# Reading the interface of a minibinder and a lipocalin-like protein

The surface this binder covers spans strands, loops and a helical stretch of a lipocalin-like protein from Flavobacteriaceae, and mixes hydrophobic side chains with charged ones. The binder is a 65-residue minibinder.

Target sequence: MRKTTFIILITMIFNSVNGKNLSGTWLMIKDGATYGKPMFIEFKNDQILHYDISEQSKNGALEKKLVYSEKFSETKNEFVNENRIRLYRMGKTHTVISETEFKIENTEFATDYERIEPTKTDLTKTEIEESKFNVEWNNEKIRFVFNKDFSSPTIQEINKRMKREGRKMILENLNGTYFGAIYDNGIREILIPIREISAEKITLYGFPKKPYEITTN

Starting binder: SFIEELKSKDVKNYSLLELFDLLEELKRKYPDEASRKRDEIIRFLAENIDFPIFIIIIPIIMPVS

Structure prediction before any mutation:
Amino acid sequence: MRKTTFIILITMIFNSVNGKNLSGTWLMIKDGATYGKPMFIEFKNDQILHYDISEQSKNGALEKKLVYSEKFSETKNEFVNENRIRLYRMGKTHTVISETEFKIENTEFATDYERIEPTKTDLTKTEIEESKFNVEWNNEKIRFVFNKDFSSPTIQEINKRMKREGRKMILENLNGTYFGAIYDNGIREILIPIREISAEKITLYGFPKKPYEITTN
Amino acid sequence: SFIEELKSKDVKNYSLLELFDLLEELKRKYPDEASRKRDEIIRFLAENIDFPIFIIIIPIIMPVS
Repeated sequence: MRKTTFIILITMIFNSVNGKNLSGTWLMIKDGATYGKPMFIEFKNDQILHYDISEQSKNGALEKKLVYSEKFSETKNEFVNENRIRLYRMGKTHTVISETEFKIENTEFATDYERIEPTKTDLTKTEIEESKFNVEWNNEKIRFVFNKDFSSPTIQEINKRMKREGRKMILENLNGTYFGAIYDNGIREILIPIREISAEKITLYGFPKKPYEITTN
Repeated sequence: SFIEELKSKDVKNYSLLELFDLLEELKRKYPDEASRKRDEIIRFLAENIDFPIFIIIIPIIMPVS
């Protein structure tokens, strides 16, 4: 028993040292935020599969759609850390020198992708939607319930100044991962993956540093 | 610049409305930089304010389309 357990553990450790873990779904990250048109990648054999997602959810459910694929072995890449991979691409940049002259250069572009996992939760979707959350900022408390307007006199004043309707955190999901979404004029402005939801807190992915926590009161 | 002025402010102690007003003023003062450096501005805000407040003020920096 102990020898078998030790061999299994050694094998697992050895496999980790010999290779990078490419499993899971990886979300395109732009400087610590996900904008409203996210792209995802997954690795399968020597393929990098690129997905976008539906423009709007159906009853909170998002659908991913394959856009294109490329060979991983032919893609310059580096791991920023075990949960973030950087993919490099070549493109052309045109620089205008004068009215009659321009320069064309091959330019290397980098895109980061962060591994996301199914949201850790003991709650049903209905229980999540009924939960009351809040954020405090310098003694201001902003309460929200998914799919309902944020509650605060300050937010009402901001909405009035911007001449816009109330903001909502929309609960959306893709294959077991919940997201908080914000829409403006029918367009998704941002989509934030959720790491964990419990009766006491929401934990988000902290790009680039550490997870954010939102507590219940 | 936008970023330099933003970093020079003690935004941790701003009320939400004060933060909104600051970002509106800086966008008006440096509109080209607000567009070109929006990812850097968003990262600074994400590192210094809580997530739901950050989401409320994003439309100030990021145009609808």

All structures and outcomes here are computed rather than measured, so real binding may differ. Each mutant carries swaps in the binder and is compared with the running best, initially the starting design.

## K12S and D50N

Might this mutant be expected to bind more poorly? No, predicted binding is similar, and the starting design stays.

Binder loop residue 12 hydrogen-bonds to target N138 through its backbone, which serine does just as lysine does. In another loop, D50 only grazes target E136 and W137, and N50 makes no lasting contact. Neither side chain seems to contribute much here.

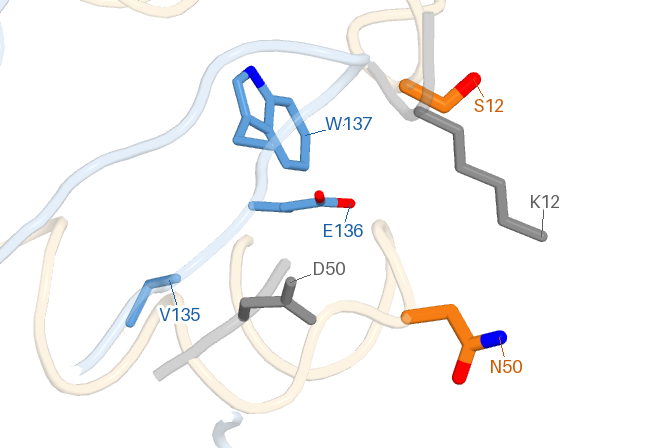
K12S and D50N near target V135, E136 and W137, with old side chains gray, new ones orange and target residues blue. Dashes in these pictures mark polar contacts in a single prediction; only those that persist from model to model count as bonds in the text.

## K12T and I56Q

Is this pair predicted to enhance affinity, reduce it or leave it unchanged? It is predicted to reduce it, and is dropped.

T12 loses the bond to target N138. In helix 4, Q56 gives up isoleucine's hydrophobic contacts with target I142 and I155, instead touching W137 and hydrogen-bonding to R164 and R167. The binder repositions, and its Y14 also lets go of N138. The polar bonds may be poor compensation for the lost packing, though either swap could be responsible.

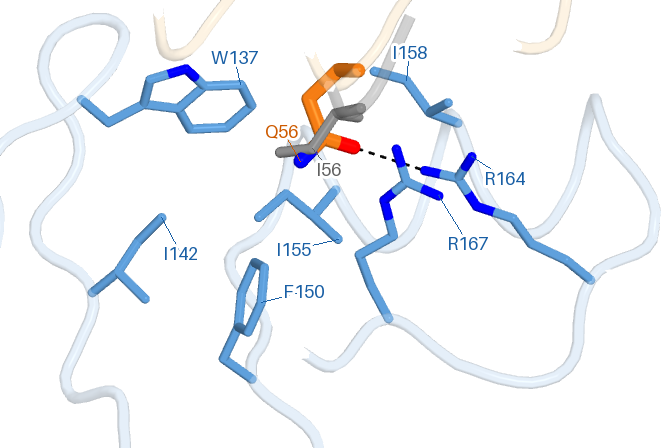
I56Q among target W137, I142, I155, R164 and R167.

## D50Y and P59Y

Would these swaps disrupt binding in the model? No, it looks about the same, and neither is kept.

Y50 reaches target K210. In helix 4, P59 rests against target R167, whereas Y59 bonds to it through the backbone and touches I182 and E189. The binder settles differently, and its L17 and F20 lose contact with target R161, so gains and losses may cancel.

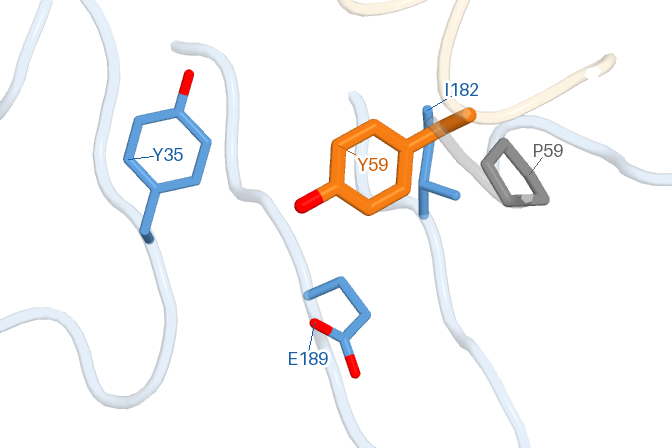
P59Y near target Y35, I182 and E189, with the old binder overlaid on the new pose.

## L17F and P59D

Should this mutant bind more poorly? Yes, poorer binding is expected, so it is set aside.

In helix 2, L17 lies against target E157 and R161, and the larger F17 adds T154 and I158. D59 forms salt bridges with target R164 and R167. These apparent gains do not explain the result, although partly burying a charge can cost more than a salt bridge returns.

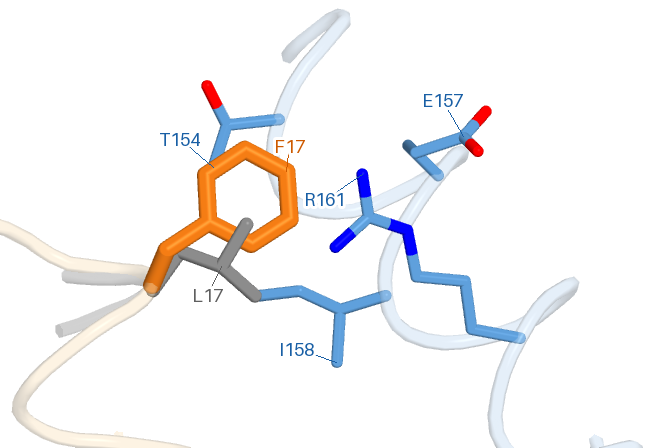
L17F beside target T154, E157, I158 and R161.

## D50N and P52I

How would you categorise their predicted effect on affinity? It is enhancing, and this mutant becomes the running best.

P52, in helix 4, touches target V135 and I214. Isoleucine keeps both and reaches L204, plausibly filling this hydrophobic patch more fully. N50 now hydrogen-bonds to the backbone of target E213. Since D50N alongside K12S changes little, P52I is the likelier contributor, but it is not tested alone.

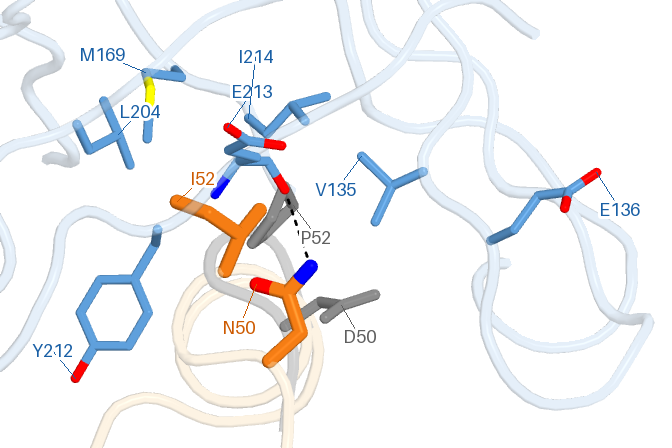
P52I and D50N with target V135, L204, E213 and I214.

## A46L and I57T

Would these swaps be predicted to disrupt binding? Yes, modelled binding weakens, and both are discarded.

In helix 3, A46 just brushes target Y212, while L46 makes a backbone hydrogen bond to it. In helix 4, I57 lies against target I158 and bonds to R164 through its backbone, but T57 holds neither. Binder L16 and L17 also lose target W137 and T154, respectively. These losses may outweigh the new bond.

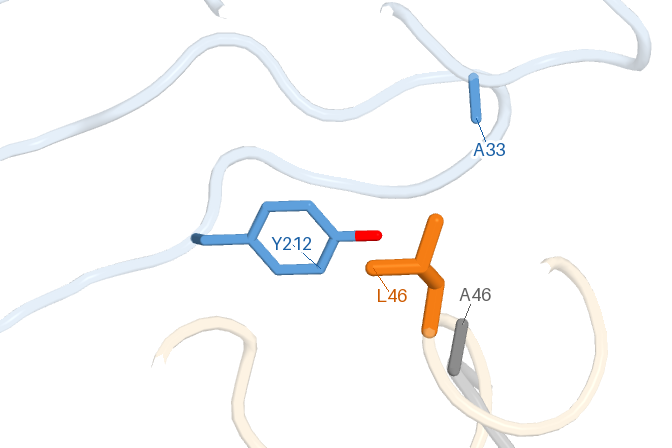
A46L near target A33 and Y212.

## Y14M and I49V

Might poorer binding be expected here? No, this mutant should bind better, and it takes over as the running best.

Both positions lie in loops. M14 keeps tyrosine's backbone hydrogen bonds to target W137 and N138, and V49 sits against W137 as isoleucine does. The unchanged contacts leave the improvement unexplained.

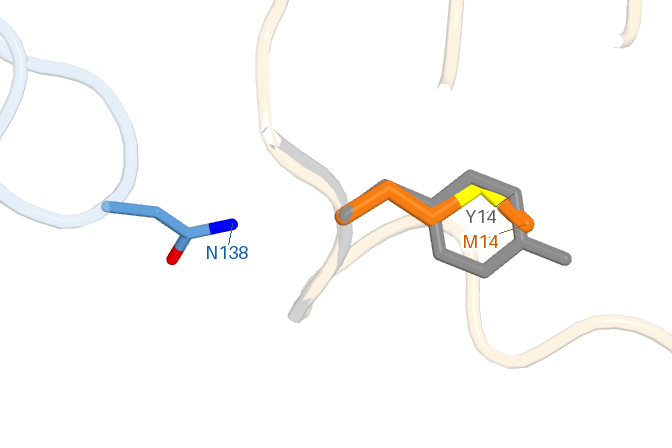
Y14M beside target N138.

## L17D and I42T

Are these swaps enhancing, reducing or neutral for predicted affinity? They are strongly reducing, and are not kept.

L17 leans on target R161, but D17 only skims T154, and its charge may be unwelcome near target E157. In helix 3, I42 covers target G32, A33 and Y35, while the smaller, polar T42 retains only Y35. Neighbouring binder L16 also loses target W137, E140 and I142. Reduced hydrophobic coverage is a plausible cause.

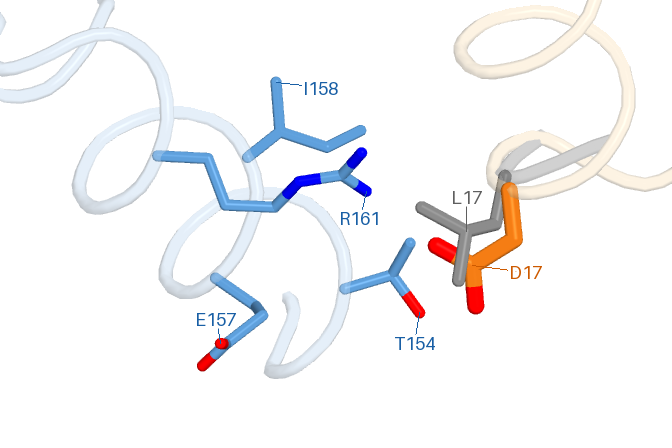
L17D near target T154, E157, I158 and R161.

## R43L and E47D

Does the model suggest that this pair disrupts binding? No, binding looks undisturbed, and the running best stands.

In helix 3, R43 forms a salt bridge with target D31, whereas L43 merely grazes Y35. D47 sits more firmly against target P208 than glutamate does. Elsewhere, binder I52 gains target F144 and F150, and L16 trades W137 and E140 for I158. The salt bridge appears dispensable in this combination.

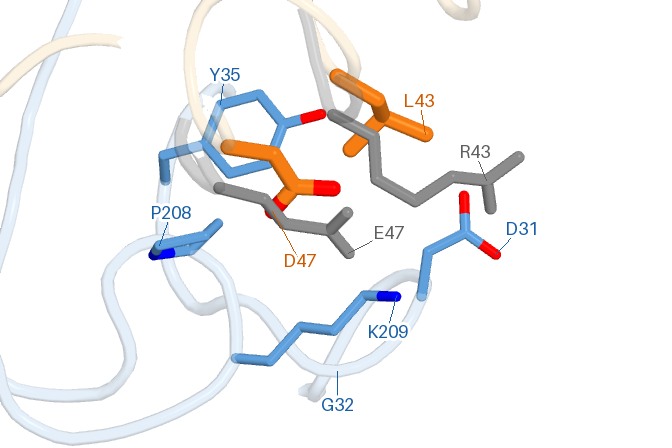
R43L and E47D near target D31, Y35 and P208.

## F20L and I60Y

Is this mutant likely to bind more poorly? Yes, far poorer binding is predicted, and it is dropped.

F20, in helix 2, spans target I158, R161 and M162, and leucine no longer reaches M162. In helix 4, I60 has no persistent partner, while Y60 touches target I158, M162, R164 and R167 and hydrogen-bonds to N159 and the E165 backbone. Binder I55 loses its backbone bond to target R167. Losing the phenyl ring may hurt, or tyrosine may intrude on an already good fit.

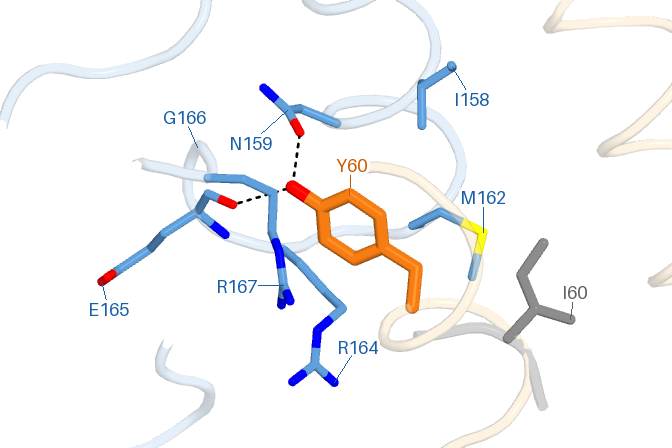
I60Y among target I158, N159, M162, R164, E165 and R167, with the old binder overlaid on the new pose.

## R38W and F51Y

Which way does predicted affinity move, if at all? It falls sharply, so neither swap is carried forward.

Residue 38, in helix 3, hardly meets target Y35 as either arginine or tryptophan. In helix 4, F51 lightly touches target Y212, while Y51 presses against both L204 and Y212. The binder moves, bringing its D39 near the similarly charged target D31 and breaking its I55 backbone bond to R167. A hydroxyl may suit these hydrophobic surroundings badly, though W38 cannot be excluded.

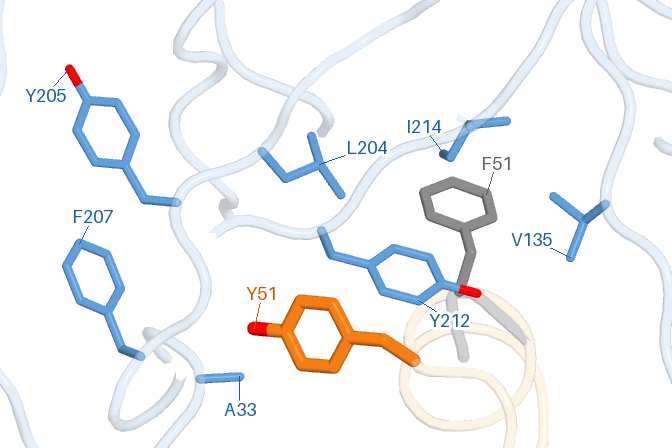
F51Y among target V135, L204, F207, Y212 and I214.

## R43V and N50V

Would this pair be expected to disrupt binding? Yes, predicted binding is weaker, and the running best is unchanged.

V43 gives up the salt bridge to target D31, and V50 only brushes target W137, where N50 sits closely. Binder A46 loses its backbone bond to target Y212. The R43L mutant tolerates losing the same bridge, so position 50 or valine's low helix propensity at 43 may matter more.

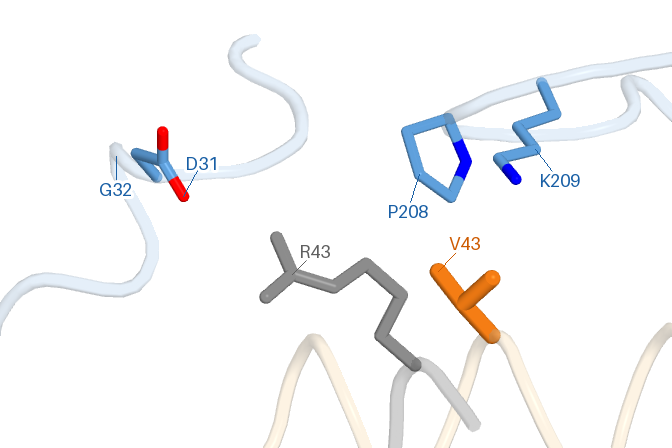
R43V near target D31, G32, P208 and K209.

## I42V and N50D

Might these swaps be expected to weaken binding? Yes, by a large predicted margin, and both are discarded.

V42 is only a methyl group smaller, yet loses isoleucine's contacts with target G32, A33 and Y35. D50 keeps target W137 and adds a hydrogen bond to Y212, but puts a negative charge near E136. Both mutants that shrink I42 fare much worse, suggesting that its reach matters, although each carries another swap.

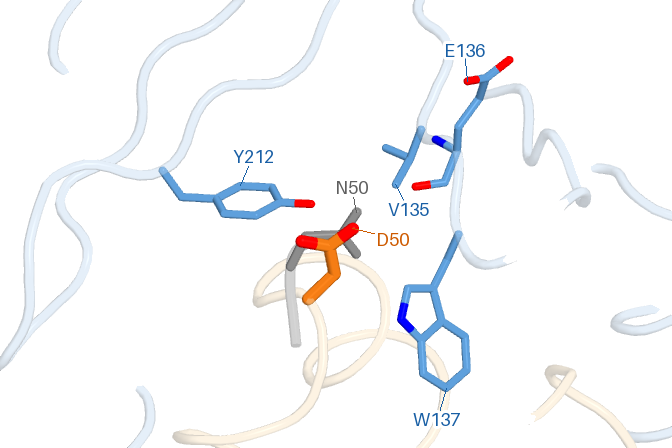
N50D with target V135, E136, W137 and Y212.

## N50F and I55V

How should this pair be classed for predicted affinity? It is affinity-reducing, and is not retained.

F50 lies against target Y212 instead of W137, and binder A46 loses its backbone bond to Y212. In helix 4, V55 preserves the backbone bond to target R167 and adds contact with F150. The disturbance around Y212 is a possible cause, though the swaps cannot be separated.

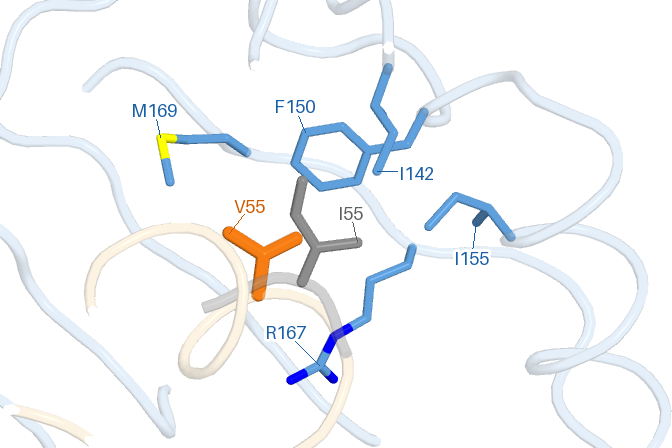
I55V among target I142, F150, I155, R167 and M169.

## I53V and I57L

Would these swaps disrupt modelled binding? No, they enhance it, giving a new running best.

In the preceding running best, neither of these helix 4 isoleucines holds a stable target contact. V53 now rests on target W137, while L57 remains unengaged. Binder L19 also reaches W137, and L16 moves from target W137 and E140 to I155 and I158. The gain may come from helices 2 and 4 fitting the target better together.

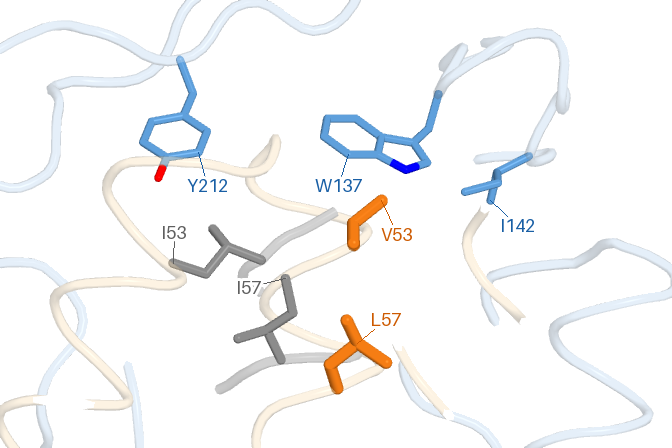
I53V and I57L near target W137, I142 and Y212.

## The resulting design

The overall best carries Y14M, I49V, D50N, P52I, I53V and I57L. It is predicted to bind far better than the starting design, and its interface is modelled with confidence.

Final binder: SFIEELKSKDVKNMSLLELFDLLEELKRKYPDEASRKRDEIIRFLAENVNFIVFIILIPIIMPVS

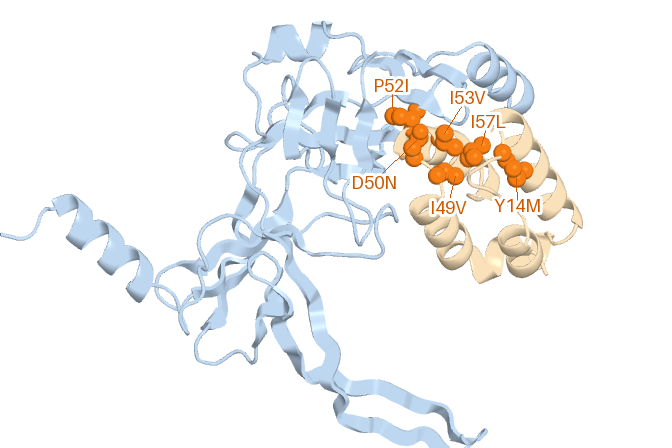
The whole final complex, with the target pale blue, the binder pale orange and side chains that differ from the start as orange spheres.

## What this target wants

The predictions favor a largely hydrophobic helix 4: binder F51 against target M169, I192, L204, F207 and Y212, I52 against V135, I142 and F150, and I55 and I56 around F150 and R167. In helix 2, they favor nonpolar L16 and aromatic F20 along the target helix bearing I158. Target W137 is flanked by binder L19, the compact V49 and V53, and the neutral, polar N50.

Binder residues 12 and 14 bond to target N138 through their backbones, so particular side chains seem less essential there. Binder D21 and R43 pair with target R161 and D31, though the latter bridge appears optional.

The predictions argue against shrinking I42 or F20, introducing polar groups at 17, 51, 56 or 57, or replacing N50 with valine or phenylalanine, with the caution that every swap is judged in a pair. They favor modest changes in hydrophobic shape over simply adding bulk or hydrogen bonds.